# Side-chain replacements in a minibinder against a PAS domain-containing protein

The target was a PAS domain-containing protein from Pseudomonadota: MYPTNERRLVARLQEYWNTMRGERAMPALANLRFRDFGPDIEQCVVVAVGDTPDELSLIRVGATLKPYGWRAAKGSSLADCPPRSLLGLIVQHVGETVRSRTPLHRGGHFTNGGARMLGRAILLPLSDDGVRVTHVLAGVNYKKAARETAAGPVRTLRPPRLKRAKARQEHATGM

The starting binder had 65 residues and three helices: DEILDELYEIFEKFKEKVENGNYDLDKYLDKLKKLYKKFEKEDPGDKELKKEFDWVFKVIEEYDI

This is the structural model for those sequences.
């Protein structure tokens, strides 16, 4: 049932999540078979949600998601995760996912081993009773940012023709 | 200029969605493909407009991960 023909990790994970929940609001962790993920499991993290939404612990961290130099023990508090690390970016969205009880898509840039990276993530809530979120499954695909996007935030990107028009306008108004 | 204005409108909306963390990009790619077909029908010799399309496609596809 894992959708191997879909090229995007986040779409494969969302489709699998939808399949495994059937008509329920959310699947349980026990409904997921990590063997079905194949290599994709190494791009995933599983977070346990304690008695309060602020009590988060790492159950599983895929090999590609461990921060460079990170050595956190199993079950470590996510509050200690470096905020600009890949795990830190994921952690920032777990609370929202718990409150919404629905899949959450996110993306952004981060630094890994000194390189600027572009990532895309999905966070998927899991529940035994369709109400209380017990876990969050997150998956992240990332790559080195291309030259066109590496220089700064996406809002600063301008097509070549618009750049030339702006430069010409500045010359015309100069003294 | 109608096609160029629409191209820039699609790109500005794409940038807003990505900045807000929403990565549902298929609709922007679909809009671009439809607009590109219109460009091919109406202005197929306009090399500068084609460069604009190529650049916008490249950037949006960069985020399609």
């Amino acid at each position: 049932m894992y959708p191997t023909n879909e090229r995007r990790l986040v779409a494969r994970l969302q489709e699998y999540w939808n399949t495994m929940r059937g008509e329920r609001a959310m699947p349980a962790l026990a409904n997921l078979r990590f063997r079905d993920f194949g290599p994709d499991i190494e791009q995933c993290v599983v977070v346990a949600v304690g008695d309060t939404p602020d009590e988060l612990s790492l159950i599983r961290v895929g090999a590609t998601l461990k921060p460079y130099g990170w050595r956190a023990a199993k079950g470590s508090s996510l509050a200690d995760c470096p905020p600009r690390s890949l795990l830190g970016l994921i952690v920032q969205h777990v609370g929202e996912t718990v409150r919404s009880r629905t899949p959450l898509h996110r993306g952004g840039h981060f630094t890994n081993g000194g390189a600027r990276m572009l990532g895309r993530a999905i966070l998927l809530p899991l529940s035994d009773d369709g109400v209380r979120v017990t876990h969050v499954l997150a998956g992240v695909n990332y790559k080195k940012a291309a030259r066109e996007t590496a220089a700064g935030p996406v809002r600063t990107l301008r097509p070549p023709r618009l750049k030339r028009a702006k430069a010409r306008q500045e010359h015309a108004t100069g003294m | 200029d109608e096609i160029l204005d629409e191209l820039y409108e699609i790109f500005e909306k794409f940038k807003e969605k990505v900045e807000n963390g929403n990565y549902d990009l298929d609709k922007y790619l679909d809009k671009l493909k439809k607009l590109y077909k219109k460009f091919e029908k109406e202005d197929p010799g306009d090399k500068e407009l084609k460069k604009e399309f190529d650049w916008v496609f490249k950037v949006i596809e960069e985020y399609d991960i």

The site combined target strands, carrying Gly107, Leu118, Gly119, Arg120 and Lys143, with a loop region around Val154 to Leu162 and the positively charged Arg7 and Arg8. The binder set its first and third helices against that loop region, while its Tyr23 and C-terminal end reached the strands. All structures here were modeled, and every statement about binding is a prediction from those models, not a measurement.

Each variant was made from the best design so far, the incumbent.

## p.Lys15Met + p.Glu19Trp

In the binder's first helix, Lys15 and Glu19 both lay against target Val154 and Arg155. The lysine hydrogen-bonded to the backbone of target Leu157, while the glutamate bonded to the backbone of Val154 and Arg155 and formed a salt bridge with the latter. With methionine and tryptophan there, predicted affinity fell. No reliable pose emerged, perhaps because the hydrophobic replacements could not maintain those polar links.

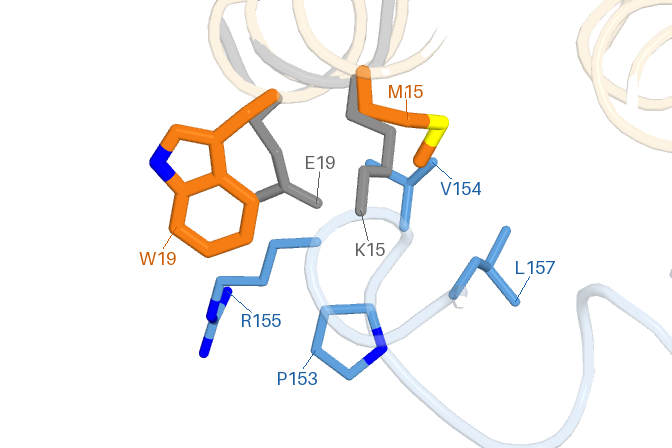
Replacements p.Lys15Met + p.Glu19Trp overlaid on the earlier pose, with old side chains gray, new ones orange, and target Pro153, Val154, Arg155 and Leu157 blue. These views use one predicted model apiece and draw its polar contacts as dashes; the text goes by what most predictions agree on, which may be fewer bonds.

## p.Tyr23Asp + p.Ile65Arg

Binder Tyr23, in a loop, rested on target Gly107 and Arg120 and hydrogen-bonded to the Gly108 backbone. The binder's terminal Ile65 covered target Leu118, Gly119, Arg120 and Lys143. Making both positions charged gave a variant that scored below the incumbent. Its placement was uncertain, but charged groups plausibly suited these packing surfaces poorly.

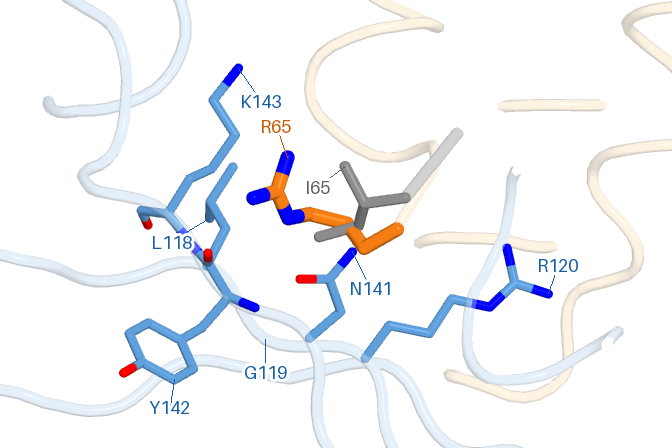
Replacement p.Ile65Arg beside target Leu118 to Arg120 and Asn141 to Lys143.

## p.Ile65Glu

Here binder Ile65 alone changed, putting a carboxylate on the same strand patch. Predicted affinity fell sharply, and the model found no convincing pose. Although target Arg120 and Lys143 offered positive charges, the patch probably needed nonpolar cover: long basic side chains also present hydrocarbon stems.

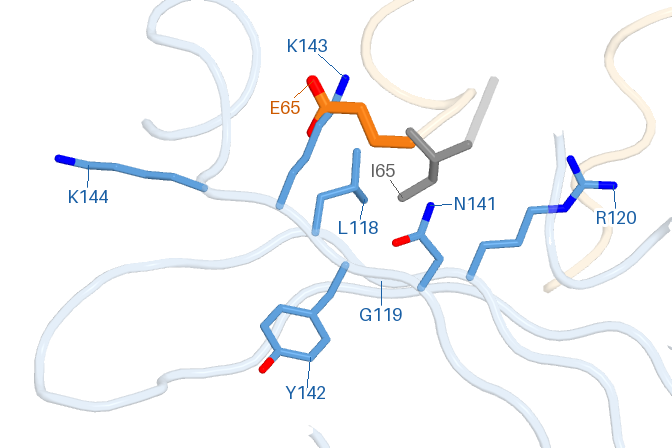
Replacement p.Ile65Glu overlaid on the earlier pose, near target Leu118, Arg120 and Lys143.

## p.Lys15Ala + p.Glu52His

Binder Lys15 had reached target Val154, Arg155 and Leu157, while binder Glu52, in the third helix, touched target Arg161 and bonded to its backbone. Predicted affinity rose, and both replacements were carried forward.

Ala15 still met target Val154 and Arg155, whereas His52 only grazed Pro159. Binder Phe11 and Phe14 gained contact with target Val154, and binder Asn20 made a backbone hydrogen bond with target Arg106, although some packing farther along the target loop disappeared. The small alanine may have let the helix settle around Val154, but its contribution was not isolated.

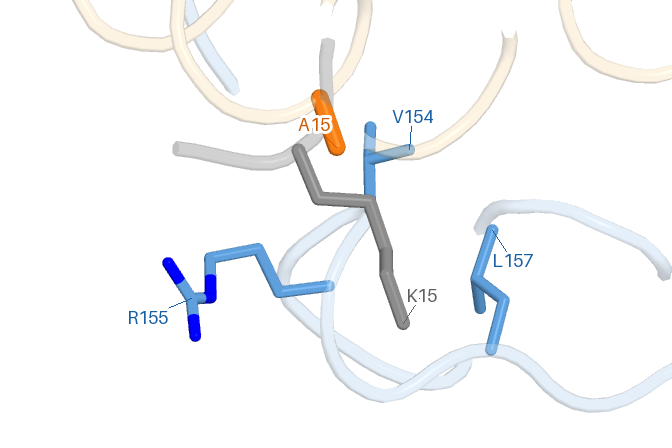
Replacement p.Lys15Ala beside target Val154, Arg155 and Leu157.

## p.Glu19Phe + p.Asp64Glu + p.Ile65Leu

Binder Glu19 now only brushed target Gly107 and Pro153. At the binder's tail, Asp64 paired with target Arg7 and Ile65 covered the strand patch. This variant scored far below the incumbent and had no dependable pose. The tail replacements preserved chemistry while altering shape, so fit may have mattered there, though the new phenylalanine could equally have been responsible.

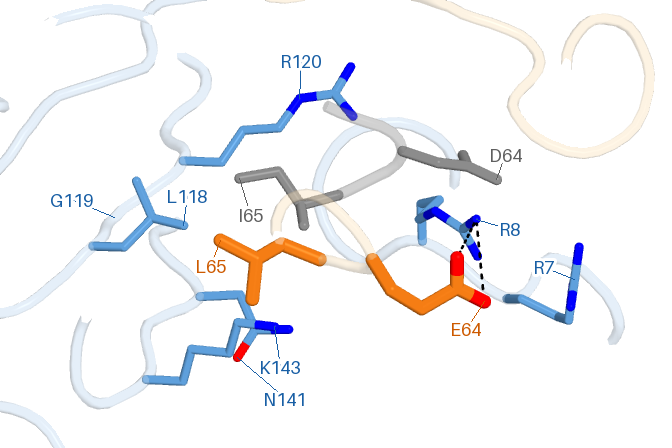
Replacements p.Asp64Glu + p.Ile65Leu with target Arg7, Arg8, Leu118, Arg120 and Lys143.

## p.Tyr63Leu

At the end of the binder's third helix, Tyr63 nestled against target Leu118, Thr149 and Val154. Leucine alone was expected to reduce affinity greatly. The complex could not be placed with confidence. A shorter, branched side chain probably failed to span the strand and the Val154 loop as the aromatic ring had.

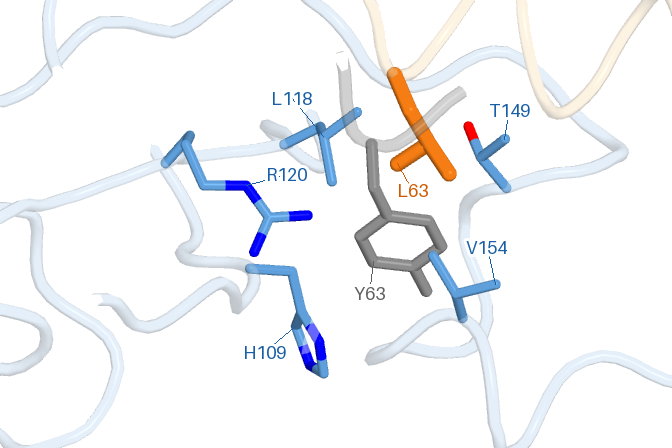
Replacement p.Tyr63Leu among target His109, Leu118, Arg120, Thr149 and Val154.

## p.Asn20Tyr + p.Leu29Asn + p.Asp64Glu

On the binder, Asn20 shared a backbone hydrogen bond with target Arg106, Leu29 had no lasting target contact, and Asp64 paired with target Arg7. Predicted affinity was much lower, with no trustworthy pose to inspect. A polar residue at 29 might have unsettled the second helix, or the longer acid might have misplaced its charge; the effects could not be separated.

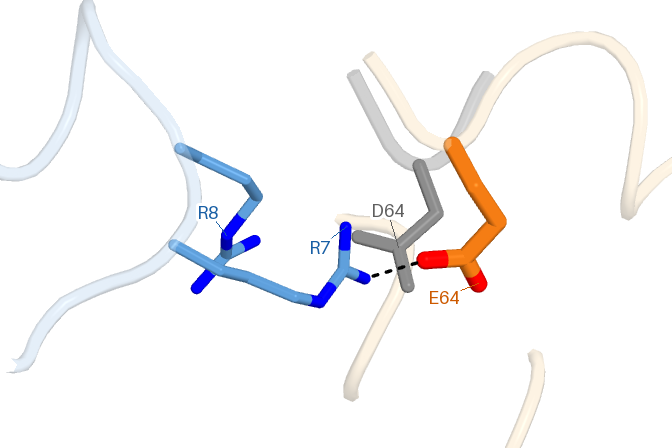
Replacement p.Asp64Glu beside target Arg7 and Arg8.

## p.Asp5Glu + p.Glu19Asn + p.Ile65Phe

Binder Asp5 had no regular partner, Glu19 skimmed target Gly107 and Pro153, and binder Ile65 occupied the strand patch. The variant scored above the incumbent and took its place.

Phe65 kept the isoleucine's contacts and extended to target Asn141 and Tyr142. Asn19 lay against target Pro153 and Val154, bonding to the latter's backbone, and Glu5 formed a salt bridge with target Arg158. Binder Gly21 and Tyr23 gained backbone bonds to target Gly107 and His105 respectively, while binder Asn20 lost its own. Broader cover from the flat ring likely helped, but so might the new polar links.

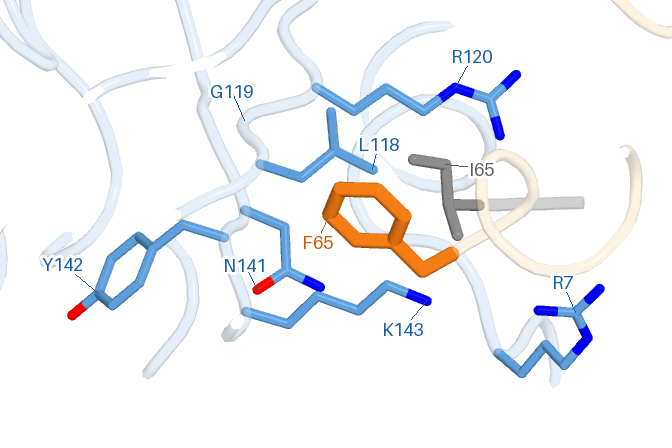
Replacement p.Ile65Phe with target Arg7, Leu118 to Arg120 and Asn141 to Lys143.

## p.Asn22Asp + p.Val59Tyr

Both binder residues were marginal to the interface, Asn22 near target His105 and Arg106, and Val59 near target Val154. Predicted affinity was essentially unchanged, so the incumbent stayed. Asp22 remained peripheral. Tyr59 pressed on target Val154, but binder Phe11 lost its packing there and Asn19 its hydrogen bond, suggesting an even trade.

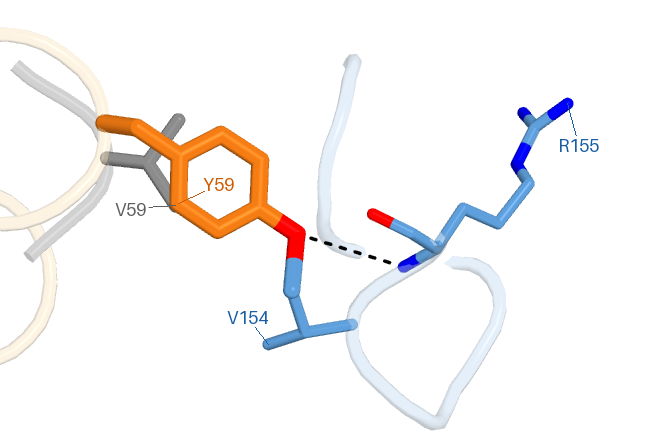
Replacement p.Val59Tyr beside target Val154 and Arg155.

## p.Asp1Met

The binder's first residue, Asp1, made only glancing contact with target Arg164. The methionine variant scored about level with the incumbent and was not kept. Met1 touched target Ala165 and binder Glu62 bonded to target Thr149, while binder Asp46 lost its salt bridge to target Arg164. These changes apparently canceled or mattered little.

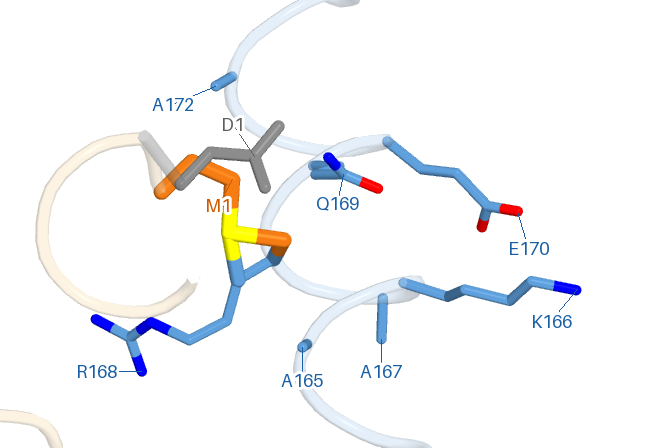
Replacement p.Asp1Met near target Ala165 to Glu170.

## p.Asp46Gln + p.His52Gln + p.Phe65His

Binder Asp46, in a loop, paired with target Arg164; binder His52 grazed target Pro159; and Phe65 covered the strands. Predicted affinity fell steeply. Gln46 lost the salt bridge and Gln52 scarcely reached target Pro160, while His65 kept the ring's partners and added a bond from its backbone to target Asn141. Since that salt bridge had just vanished without cost, the smaller, more polar ring was the likelier cause.

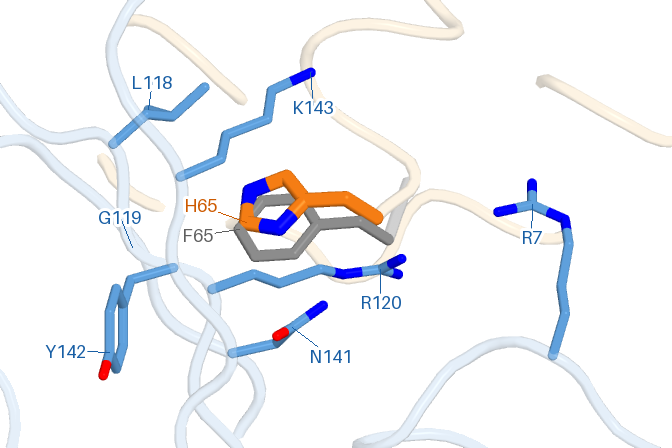
Replacement p.Phe65His against target Leu118 to Arg120 and Asn141 to Lys143.

## p.Leu4Ile + p.Glu62Leu + p.Phe65Tyr

Binder Leu4 had no consistent contact, and Phe65 lay on the strands. Binder Glu62, in the third helix, formed a salt bridge with target Lys143 and bonded to the Ala146 backbone. Together the replacements were expected to reduce affinity substantially.

Ile4 reached target Leu162, and Tyr65 added hydrogen bonds to the target backbone from Leu118 to Arg120. Leu62 touched target Thr149 but lacked the carboxylate's interactions. That loss, or the cost of burying a hydroxyl, may have outweighed the added bonds.

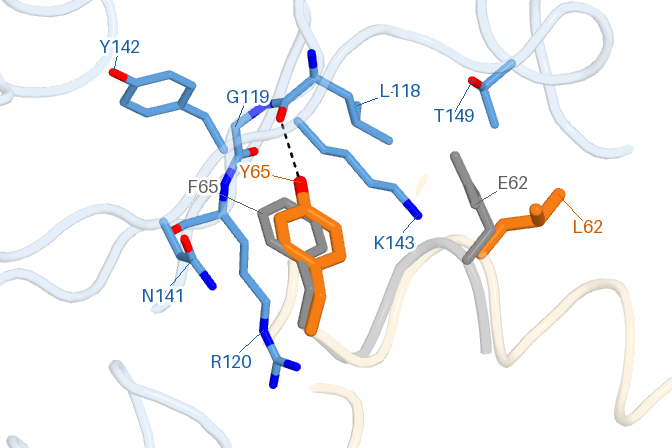
Replacements p.Glu62Leu + p.Phe65Tyr with target Leu118 to Arg120, Lys143 and Thr149.

## p.Phe11Thr + p.Tyr23Gln + p.Asp26Glu

Binder Phe11 touched target Val154 and Thr156, and binder Tyr23 lay across target Arg106, Gly107, Leu118 and Arg120. In the second helix, Asp26 paired with target Arg8. Predicted affinity was lower for this variant.

The pose shifted. Glu26 paired with target Arg8 and Arg120 and Thr11 met target Pro159, but Gln23 hardly reached the strand, and binder Ala15 and Val18 left target Val154. Removing both aromatic rings probably cost more than the extra charge pairing returned.

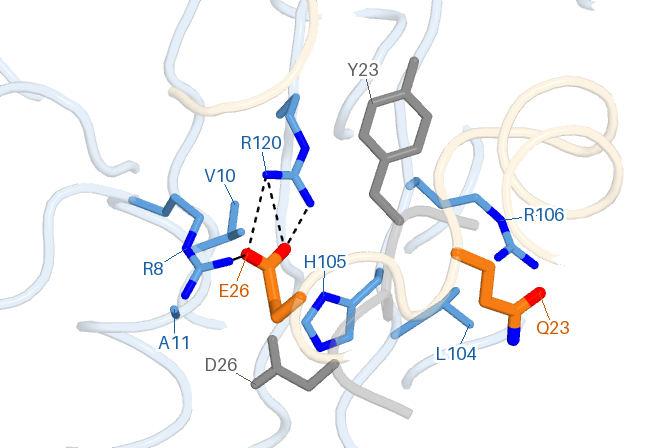
Replacements p.Tyr23Gln + p.Asp26Glu near target Arg8, Ala11, His105, Arg106 and Arg120.

## p.Asp1Asn + p.Glu48Lys

Binder Asp1 lay at the edge of target Arg164, and Glu48, in the third helix, had no stable partner. Predicted affinity held about steady, and the incumbent remained. Neither new side chain engaged the target, which probably explained the tolerance. Binder Asp46 again lost its salt bridge without evident penalty.

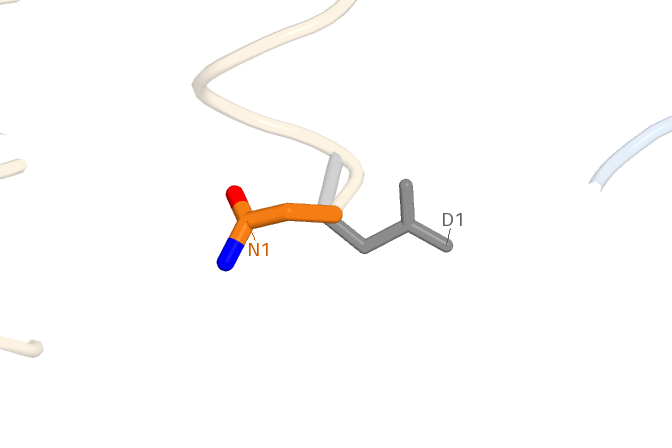
Replacement p.Asp1Asn, with the old binder overlaid on the new pose and no target residue near enough to draw.

## p.Asp24Tyr

Binder Asp24, in the loop after the first helix, leaned on target His105. Tyrosine left predicted affinity roughly where it was and was not adopted. It met the same histidine, and scattered contact gains elsewhere brought no clear benefit. This position seemed to accept quite different side chains.

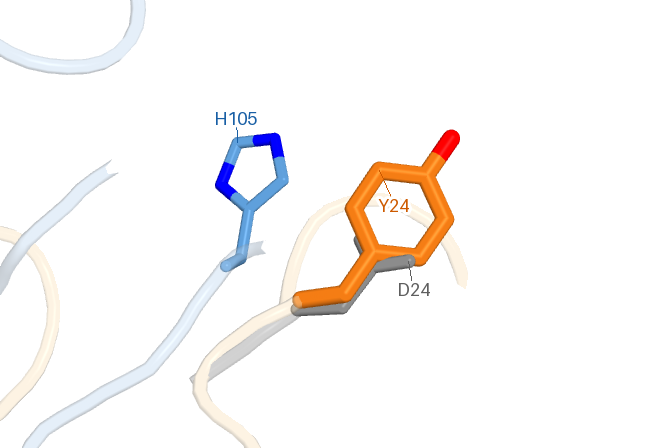
Replacement p.Asp24Tyr beside target His105.

## p.Tyr23Arg + p.Asp64Ser

Binder Tyr23 spanned the strands around target Gly107 and Arg120, while binder Asp64 by now formed salt bridges with target Arg7, Arg8 and Arg120. The variant scored far below the incumbent, and its pose was unresolved. Adding a positive charge and removing a negative one beside this arginine cluster plausibly turned attraction into repulsion.

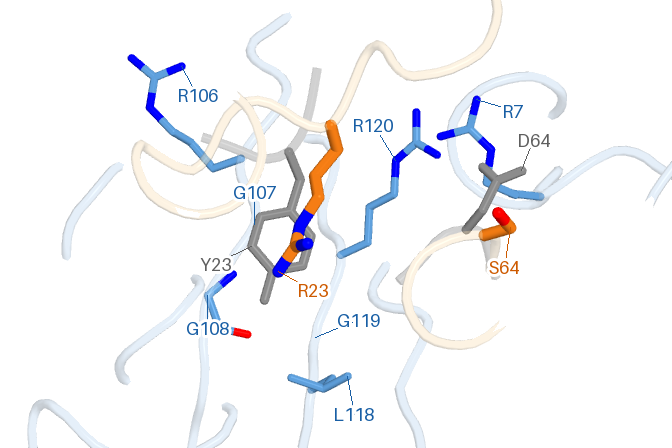
Replacements p.Tyr23Arg + p.Asp64Ser with target Arg7, Arg106 to Gly108 and Leu118 to Arg120.

## p.Tyr23Phe + p.Val59Ile + p.Phe65Ile

The hydroxyl of binder Tyr23 bonded to the backbone of target Gly108, binder Val59 skirted target Val154, and Phe65 covered the strand patch. Predicted affinity fell a long way.

Phe23 retained some packing but had no hydroxyl to offer, and Ile59 stayed marginal. Ile65 no longer reached target Asn141 or Tyr142, and binder Asp64 lost its bridge to target Arg120. Thinner contact across the strands was the likely reason, though no single replacement could be blamed.

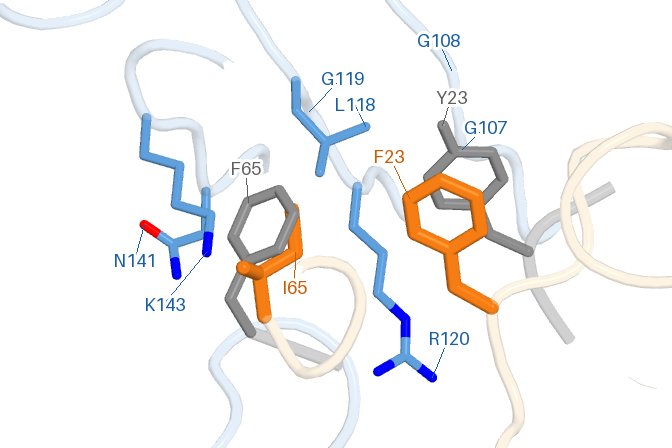
Replacements p.Tyr23Phe + p.Phe65Ile with target Gly107, Gly108, Leu118, Arg120 and Lys143.

## p.Glu62Arg

Binder Glu62 paired with target Lys143 and bonded to the Ala146 backbone. With its charge reversed, predicted affinity was lower. Arg62 kept the main-chain bond to target Lys143 and touched Glu148, but the carboxylate's links were gone. As with leucine earlier, the result suggested that this spot preferred an acid.

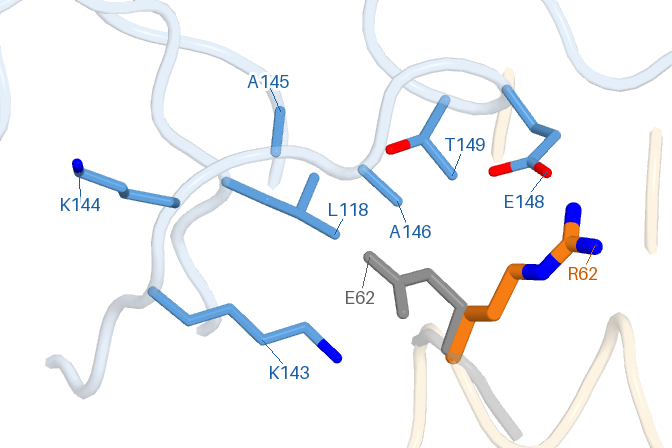
Replacement p.Glu62Arg near target Lys143, Ala146, Glu148 and Thr149.

## p.Leu29Ile

Leu29, in the binder's second helix, made no persistent contact with the target. Isoleucine was expected to enhance affinity, and this variant became the incumbent. Ile29 made no such contact either, and binder Tyr23 lost its hydrogen bond to target Gly108, so the contacts did not explain the gain. Altered packing within the binder was one possibility.

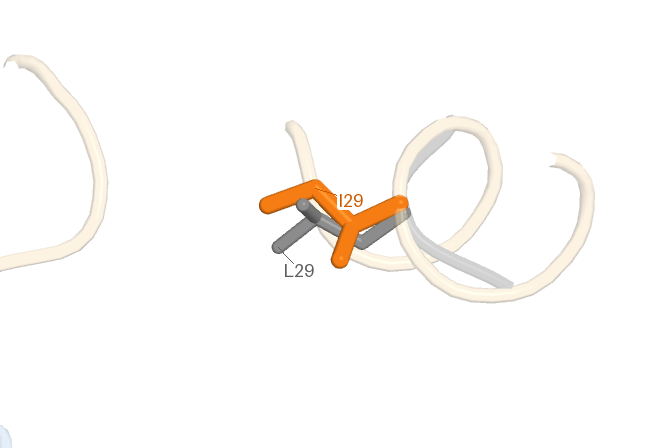
Replacement p.Leu29Ile, with no target residue close enough to show.

## The resulting design and the target's preferences

The best design overall carried p.Asp5Glu + p.Lys15Ala + p.Glu19Asn + p.Leu29Ile + p.Glu52His + p.Ile65Phe, and its predicted affinity was far higher than that of the start, with a confidently modeled interface.

Its sequence was: DEILEELYEIFEKFAEKVNNGNYDLDKYIDKLKKLYKKFEKEDPGDKELKKHFDWVFKVIEEYDF

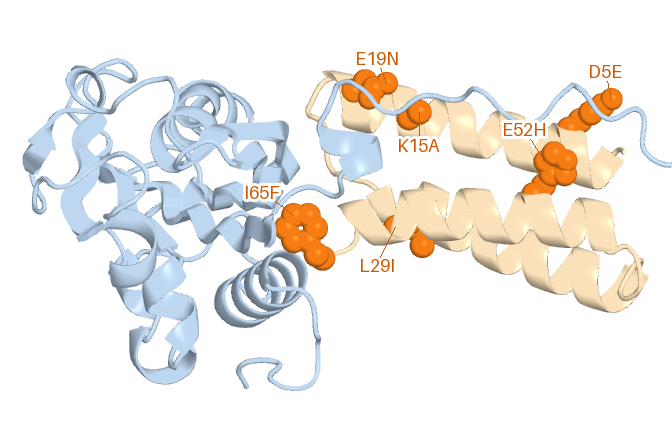
The whole final complex, with the target pale blue, the binder pale orange, and side chains differing from the start as orange spheres.

Above all, the predictions favored a binder tail that alternated acids and aromatic rings. Glu62 paired with target Lys143, Tyr63 joined target Leu118 to Val154, Asp64 met target Arg7, Arg8 and Arg120, and Phe65 covered the strands around target Gly119 and Tyr142. Single replacements showed the sensitivity of positions 62, 63 and 65, while the case for Asp64, and for phenylalanine in particular at 65, rested on combined changes.

They also favored keeping binder Tyr23 against the strands, though it was never replaced alone and its hydroxyl bond proved dispensable. Around target Val154, the preferred arrangement had aromatic Phe11, small Ala15 and hydrogen-bonding Asn19 from the first helix, with binder Trp55 farther along on target Leu157 and Arg158. Away from the interface, isoleucine scored above leucine at binder position 29.

The changes to avoid, on these predictions, were charged or polar side chains at binder position 65, loss of the rings at 23 or 63, and loss of the acids at 62 or 64. The replacements tried at 1, 22, 24 and 48 made little difference, and extra hydrogen bonds or salt bridges did not by themselves ensure higher predicted affinity.